The target, a Vibrio deacylase or one domain of it: MRAVVEVESLLFEGKEVTSIRAITGGFYRPQVELLQWVKEGDLLSVQTDAFGREVRRYLAPREGLVLSLNVEPMRATGALIVRLIH

The starting nanobody: QVQLQESGGGLVQAGGSLRLSCAASGRTSGIYFVGWFRKAPGKEREFVAAIFLDDGSTYYADSVKGRFAFSRDNAKNTVYLQMNSLKPEDTAVYYCVALRRPGGYRSEGNPIPYWGQGTQVTVSS

Co-folded model of the target and the binder:
């Protein structure tokens, strides 16, 4: 007979996570804070060139909670910008 | 107003275990999320793990998945994080955070975060 398992061992990952990553290397300015609730279409980050001109906007694909956020301005291609949990 | 008290940190050898506690007091109704973040010297604060209190679902950072696990004691308003197979890179100050919505779960309002003061975890090789 198996021993009784603690309640926490019966918990499972049921939440969907979206990771927003830099399409190209460059400068990134976050527009949200950790643990902020965002709605679909909300601005998450702006990529700029070295002169501060906007190159690209990154929008929330659906509502969720900001779980991770990189605040250093330089991001390499593929680097995490924002992670949402739904 | 919510107050969080972390405990259970300490010094442990690599491969060892610790159990962190996050006890909530004050206006605890409407808390729907408890999470752990950690801050190591020279690094940004990073997400470790979270539990959603209404359905019990959990989410773990890849670096801790399979080694860390939540449990809870509803009678004490306390959430536990069991940390097993600890590594030197787990060394950090661990912060508990709770999210509260005044209208309860699924409220449309922005959640209100409450942070604990932190507890030091040190893993020696």
């Amino acid at each position: 007979m198996r021993a009784v398992v603690e309640v926490e061992s019966l918990l499972f990952e049921g939440k969907e996570v979206t990771s927003i990553r830099a399409i190209t290397g460059g400068f990134y300015r976050p527009q949200v804070e950790l643990l902020q609730w965002v709605k679909e279409g909300d601005l998450l980050s702006v990529q700029t060139d070295a002169f501060g001109r906007e190159v690209r906007r990154y929008l929330a694909p659906r509502e969720g909670l900001v779980l991770s956020l990189n605040v250093e301005p330089m991001r390499a291609t593929g680097a995490l910008i924002v992670r949402l949990i739904h | 107003q919510v107050q969080l008290q972390e405990s259970g940190g300490g010094l442990v050898q690599a491969g060892g275990s610790l159990r962190l506690s996050c006890a909530a007091s004050g206006r605890t109704s409407g808390i729907y999320f408890v999470g752990w973040f950690r801050k190591a010297p020279g690094k940004e604060r990073e997400f470790v793990a979270a539990i959603f209190l209404d359905d019990g679902s959990t989410y773990y950072a890849d670096s801790v998945k399979g080694r860390f696990a939540f449990s809870r004691d509803n009678a004490k308003n306390t959430v536990y994080l069991q940390m097993n197979s600890l590594k030197p890179e787990d060394t950090a100050v661990y912060y508990c955070v709770a999210l509260r919505r005044p209208g309860g779960y699924r409220s449309e309002g922005n959640p209100i975060p409450y942070w604990g003061q932190g507890t030091q975890v040190t893993v020696s090789s």

Numbering runs sequentially along each chain, without an antibody scheme. The site combines a hydrophobic target patch (Leu34, Leu35, Trp37, Leu65, Leu67, Ile85) with a more polar loop around Lys15. The binder covers the patch with framework residues Phe37, Phe47 and Trp115 and with side chains from all three CDRs, while its Asp55 forms a salt bridge with target Lys15. Every structure and outcome here is computed, and none is measured. Each trial makes swaps in the best binder so far, the incumbent, and the residues touched are always the target's.

Trial 1 is Arg101Pro + Tyr105Ser + Gly109Arg, at CDR3 positions with no steady target contact. The set appears highly detrimental to predicted binding. No reliable pose emerges. Adding a proline and removing a glycine both restrict the backbone, which may distort the loop.

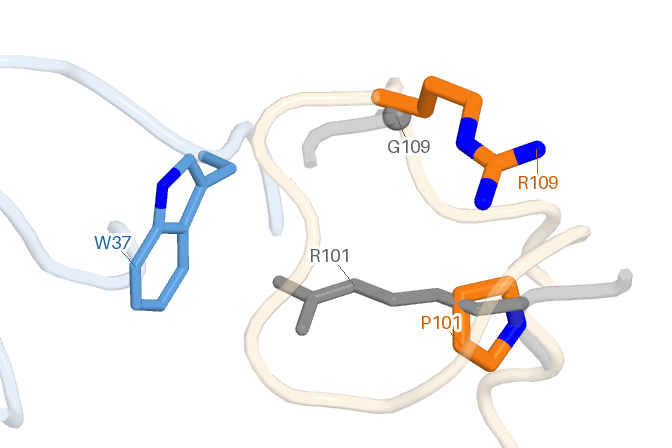
Gly109Arg and Arg101Pro on the incumbent's pose near target Trp37, with old side chains gray, new ones orange and target residues blue. In every panel, a dashed line is a polar contact in that particular model; only those that persist from model to model count as bonds in the text.

Trial 2 is Phe33Tyr + Thr58His + Tyr105Glu. Phe33 rests on Leu35 and Leu65, Thr58 grazes Glu13 and Gly14, and Tyr105 is free. Carrying these swaps, the modelled complex appears far less stable than the incumbent. Its geometry is uncertain, but a hydroxyl facing leucines could be costly to bury.

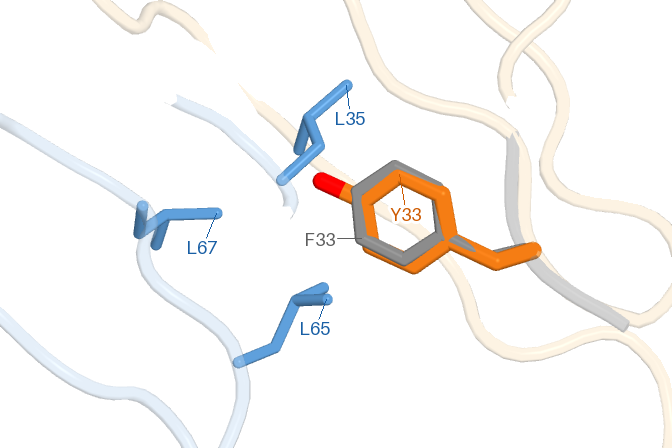
Phe33Tyr on the incumbent's pose, with target Leu35, Leu65 and Leu67.

Trial 3 is Phe52Met + Tyr105Leu. Phe52 in CDR2 lies against Lys15 and Ile85, while Tyr105 has no regular partner. If the pair is introduced, the predicted verdict for binding is impairment. The binder cannot be placed with confidence. Flexible methionine may cover this surface less well than a flat ring.

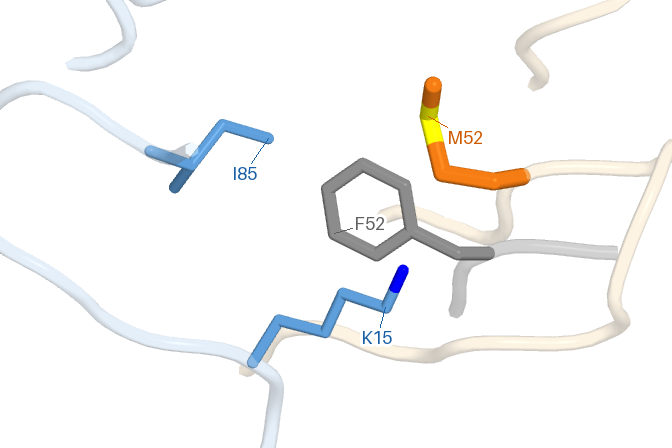
Phe52Met with target Lys15 and Ile85.

Trial 4 is Glu108Asp + Gly109Glu + Pro113Ile, all in CDR3. Glu108 forms a salt bridge with Lys39, Gly109 is free, and Pro113 brushes Leu35. The set appears strongly detrimental to computed binding, leaving no dependable pose. The shorter aspartate might miss Lys39, or the other swaps might reshape the loop.

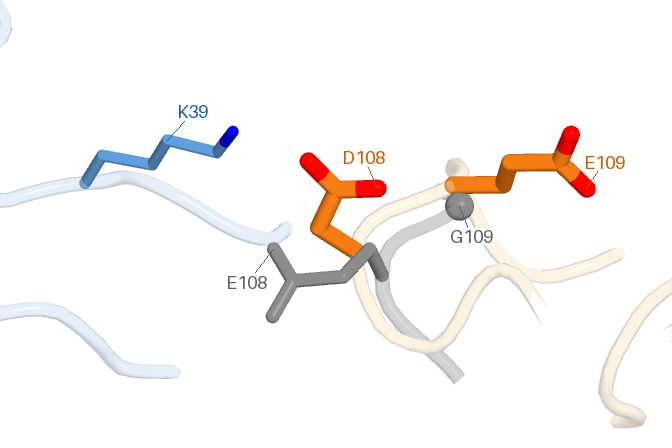
Glu108Asp and Gly109Glu on the incumbent's pose, with target Lys39.

Trial 5 is Phe52Tyr + Tyr59Arg + Arg101Ala. Phe52 meets Lys15 and Ile85, Tyr59 covers Val17, Leu67 and Ile85, and Arg101 has no lasting contact. The predicted complex appears much less stable than the incumbent, and its arrangement is unresolved. Arginine at 59 would bring positive charge close to hydrophobic residues and Lys15, plausibly a poor match.

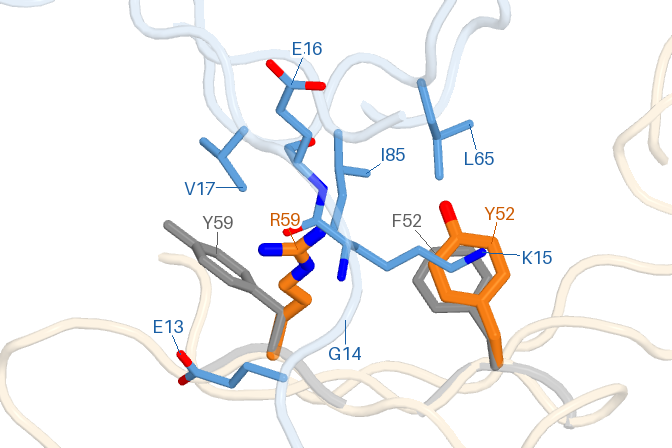
Tyr59Arg and Phe52Tyr on the incumbent's pose, with target Lys15, Val17 and Ile85.

Trial 6 is Leu99Met + Asn110Ile. In CDR3, Leu99 nestles against Leu35 and Leu65, and Asn110 skims Trp37. With these introduced, the predicted verdict is severe impairment. No trustworthy pose remains. Both new side chains are hydrophobic, so oiliness alone seems insufficient here.

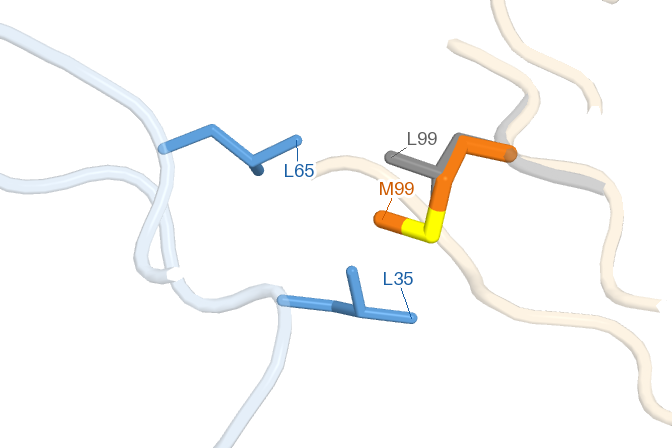
Leu99Met on the incumbent's pose, with target Leu35 and Leu65.

Trial 7 is Thr58Val + Tyr59Asn. Thr58 lightly touches Glu13 and Gly14, and Tyr59 lies across Val17, Leu67 and Ile85. The pair appears beneficial to predicted binding and becomes the incumbent. Val58 only grazes Gly14, but Asn59 sits against Gly14 and Ile85 and hydrogen-bonds to the Lys15 backbone. The pose shifts: binder Asp54 gains a salt bridge with Lys15, Arg101 reaches Trp37 and Trp115 reaches Leu34, while Phe33 leaves Leu35. A small amide probably suits the exposed backbone of the target loop, though neither swap is tested alone.

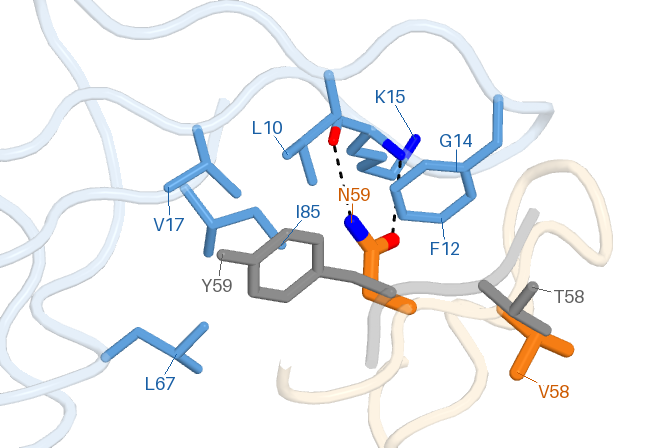
Tyr59Asn and Thr58Val with target Gly14, Lys15, Val17 and Ile85.

Trial 8 is Ser57His + Tyr105Trp. Ser57 brushes Glu13, Gly14 and Lys15. Tyr105 now contacts Lys15, Trp37 and His86 and hydrogen-bonds to the His86 backbone. Carrying the pair, the modelled complex appears far less stable than the incumbent. The pose is uncertain. Both replacements are bulkier and may crowd the site, and tryptophan lacks tyrosine's hydroxyl.

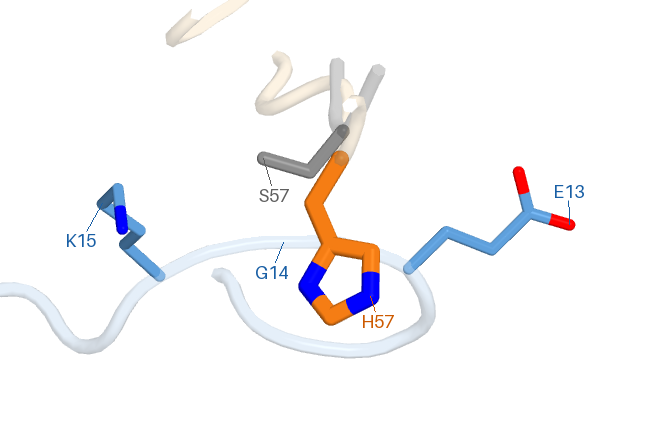
Ser57His with target Glu13, Gly14 and Lys15.

Trial 9 is Phe52Leu + Asn59Phe + Leu99Phe. Phe52 contacts Lys15 and Ile85, Asn59 bonds to the Lys15 backbone, and Leu99 meets Leu35 and Leu65. If these are introduced, the computed verdict is impairment. In a shifted pose, Leu52 has no steady partner, Phe59 moves to Phe12 and Val17, Phe99 keeps only Leu65, and binder Trp115 loses Leu34. The new hydrophobic contacts apparently cannot repay the lost packing and hydrogen bond.

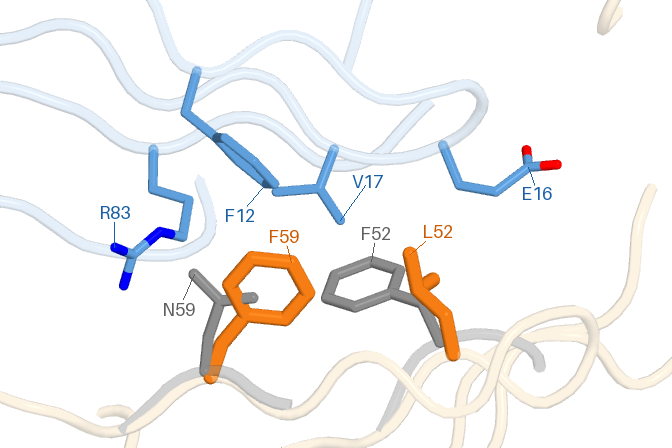
Asn59Phe and Phe52Leu, the old binder laid onto the new pose, with target Phe12 and Val17.

Trial 10 is Val58Thr + Asn59Tyr + Arg100Glu. Val58 grazes Gly14, Asn59 holds the Lys15 backbone, and Arg100 makes no steady contact. The set appears very detrimental to predicted binding and yields no credible pose. This is the starting design plus Arg100Glu, and the start did have a pose, so the charge reversal probably does harm of its own.

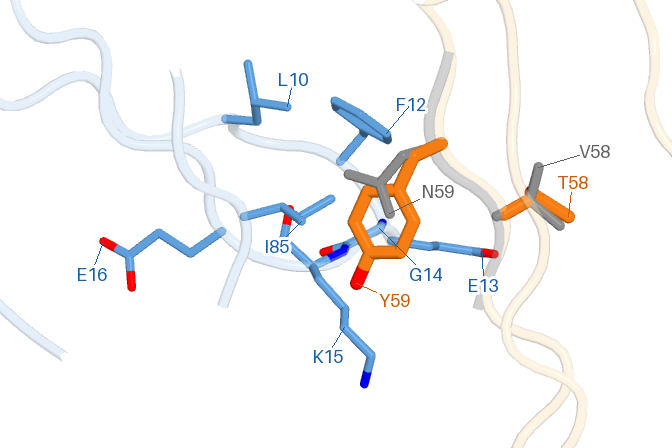
Asn59Tyr and Val58Thr on the incumbent's pose, with target Gly14, Lys15 and Ile85.

Trial 11 is Ser57Glu + Tyr105Ala + Arg106Asn. Ser57 skims the loop from Glu13 to Lys15. Tyr105 and Arg106 both bond to the His86 backbone, and Tyr105 also meets Lys15 and Trp37. The computed complex appears much less stable than the incumbent, with no settled placement. The shorter side chains may surrender the hold on His86, and Glu57 could repel target Glu13.

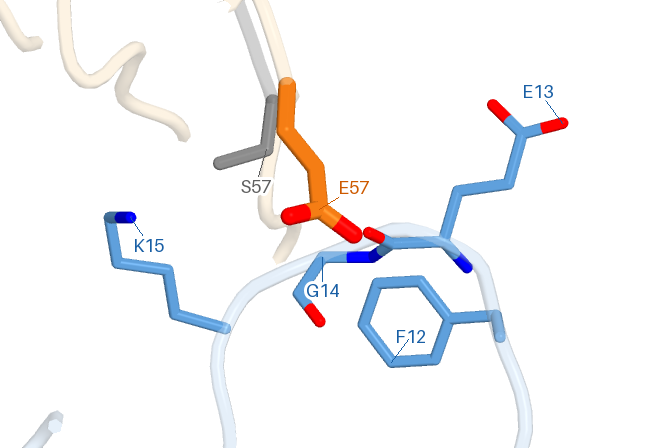
Ser57Glu on the incumbent's pose, with target Glu13, Gly14 and Lys15.

Trial 12 is Asp54Ser + Asn59His + Pro111Ala. Asp54 pairs with the charge of Lys15, Asn59 bonds to its backbone, and Pro111 leans on Trp37. With these introduced, the predicted verdict is heavy impairment. No convincing pose is found. Disturbing two links to Lys15 at once is a possible cause.

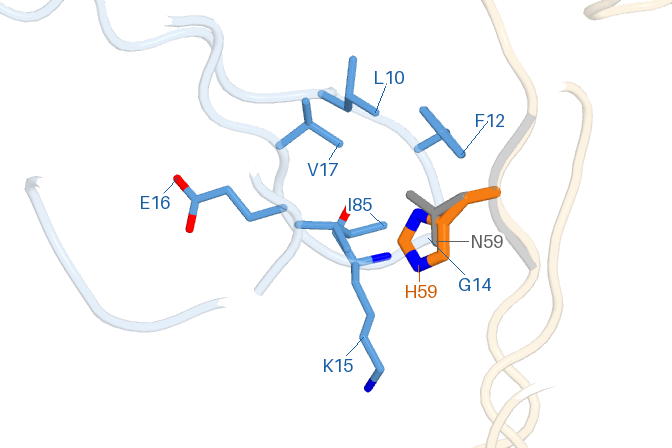
Asn59His on the incumbent's pose, with target Gly14, Lys15 and Ile85.

Trial 13 is Phe52Leu + Asp55Asn + Val58Ile, all in CDR2. Phe52 rests on Lys15 and Ile85, Asp55 forms a salt bridge with Lys15, and Val58 brushes Gly14. The set appears highly detrimental to modelled binding. The binder adopts a different pose, with Leu52 on Leu34 and Leu35, Asn55 grazing Leu34 and Ile58 grazing Leu35. Losing both the ring and the charge likely releases CDR2 from Lys15.

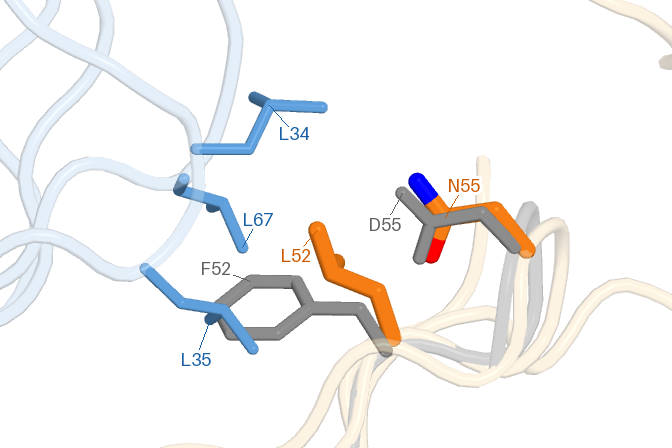
Phe52Leu and Asp55Asn, the old binder laid onto the new pose, with target Leu34, Leu35 and Leu67.

Trial 14 is Leu99Phe + Tyr105His. Leu99 touches Leu35 and Leu65, while Tyr105 meets Lys15, Trp37 and His86. Carrying the pair, the predicted complex appears less stable than the incumbent. The pose shifts, Phe99 trades Leu35 for Trp37, and His105 has no steady contact. Binder Tyr32 and Pro102 replace Pro111 on Trp37, and Pro113 settles on Leu35. Phe99 misses Leu35 in trial 9 too, suggesting that leucine fits this spot better.

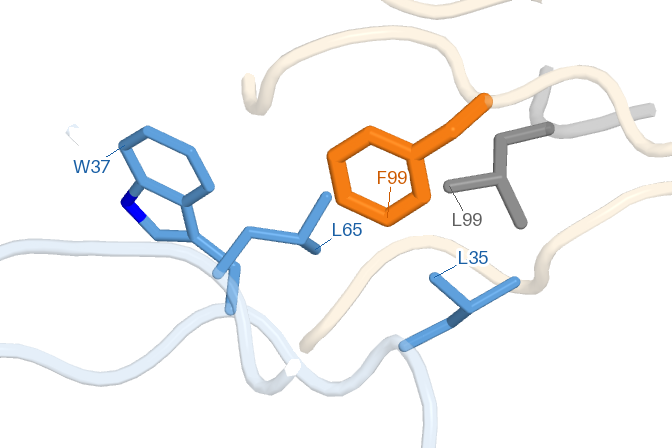
Leu99Phe with target Leu35, Trp37 and Leu65.

Trial 15 is Gly103Pro + Ser107Arg + Pro113Val. Gly103 and Ser107 have no regular partners, and Pro113 only brushes Leu35. If these are introduced, the predicted verdict is improvement, and the variant becomes the incumbent. Arg107 lies against Trp37 and hydrogen-bonds to the His86 backbone, despite the like charge of Lys15 nearby. Val113 packs against Leu35, while Pro103 stays free. Binder Asn110 gains a bond to the Trp37 backbone, Arg101 leaves Trp37, and Pro111 moves from Trp37 to Leu65. Arginine's reach and valine's fit may both contribute.

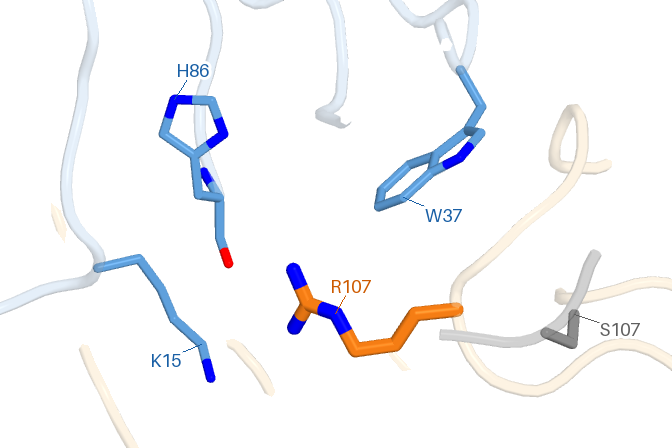
Ser107Arg with target Lys15, Trp37 and His86.

Trial 16 is Tyr32Phe + Arg107Pro + Gly109Glu. Tyr32 grazes Leu65, Arg107 engages Trp37 and His86, and Gly109 skims Trp37. The set appears detrimental to predicted binding. Phe32 reaches Trp37 and binder Pro111 returns there from Leu65, but Pro107 and Glu109 make no steady contact. Arginine's packing and hydrogen bond may be worth more than relief from its repulsion with Lys15.

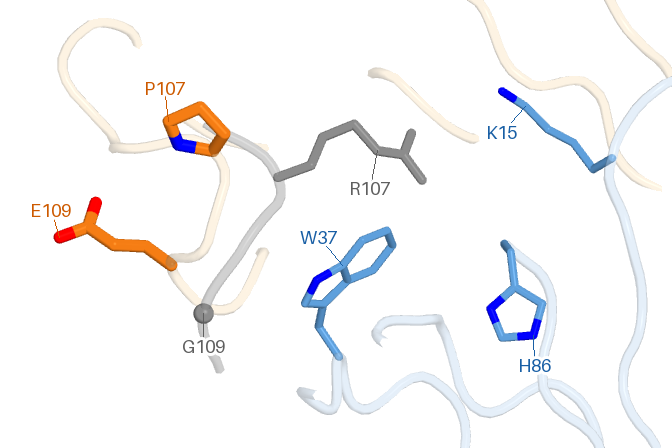
Arg107Pro and Gly109Glu with target Lys15, Trp37 and His86.

Trial 17 is Phe33Leu + Val58Gly + Gly109Glu. Phe33 covers Leu65 and Leu67, Val58 brushes Glu13 and Gly14, and Gly109 grazes Trp37. The modelled complex appears far less stable than the incumbent and lacks a reliable pose. Leucine may underfill the space at 33, and glycine may loosen CDR2.

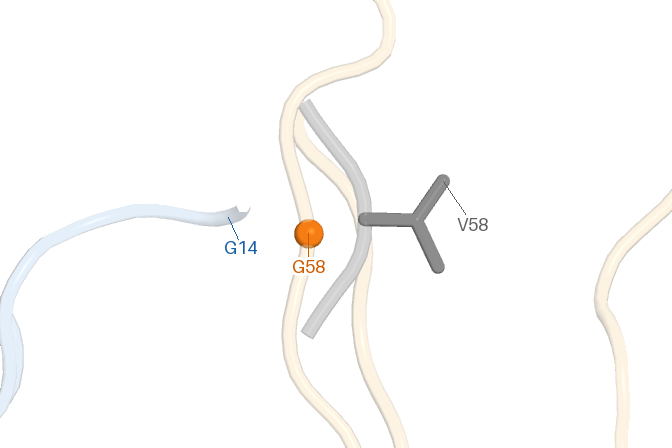
Val58Gly on the incumbent's pose, with target Gly14.

The best design comes from trial 15 and carries Thr58Val + Tyr59Asn + Gly103Pro + Ser107Arg + Pro113Val. It is predicted to bind far better than the start, with moderate confidence in the interface.

Its sequence: QVQLQESGGGLVQAGGSLRLSCAASGRTSGIYFVGWFRKAPGKEREFVAAIFLDDGSVNYADSVKGRFAFSRDNAKNTVYLQMNSLKPEDTAVYYCVALRRPPGYRREGNPIVYWGQGTQVTVSS

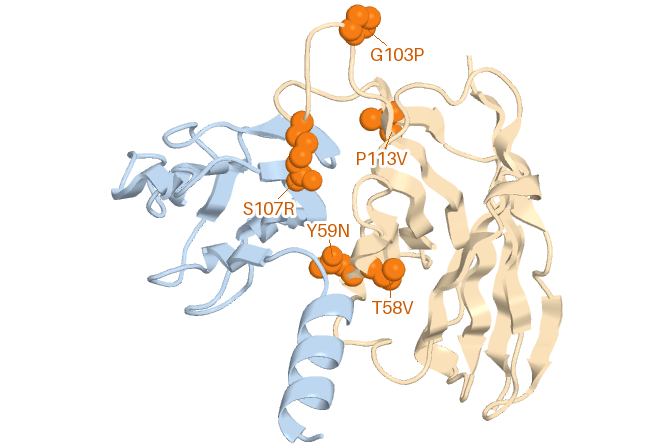
The final complex, target pale blue and binder pale orange, with side chains that differ from the start as orange spheres.

The predictions favor hydrophobic cover for the target's leucines: binder Phe33 and Phe47 on Leu67, Phe33, Leu99 and Pro111 on Leu65, and Phe37, Leu99, Val113 and Trp115 on Leu35. Around target Lys15 they favor an aromatic ring at binder position 52, an acid at 55, a small serine at 57 and an amide at 59 that can bond to the backbone. Near target Trp37 and His86, they favor a long hydrogen-bond donor such as Arg107, with Asn110 bonding to the Trp37 backbone.

They disfavor bulky side chains at binder positions 57 and 59, and replacing Phe33, Phe52 or Leu99, even conservatively. Every variant that changes Tyr105 or Gly109 also fares worse, so CDR3 residues may matter even without firm contacts. Because swaps always come in groups, these preferences for single positions remain inferences.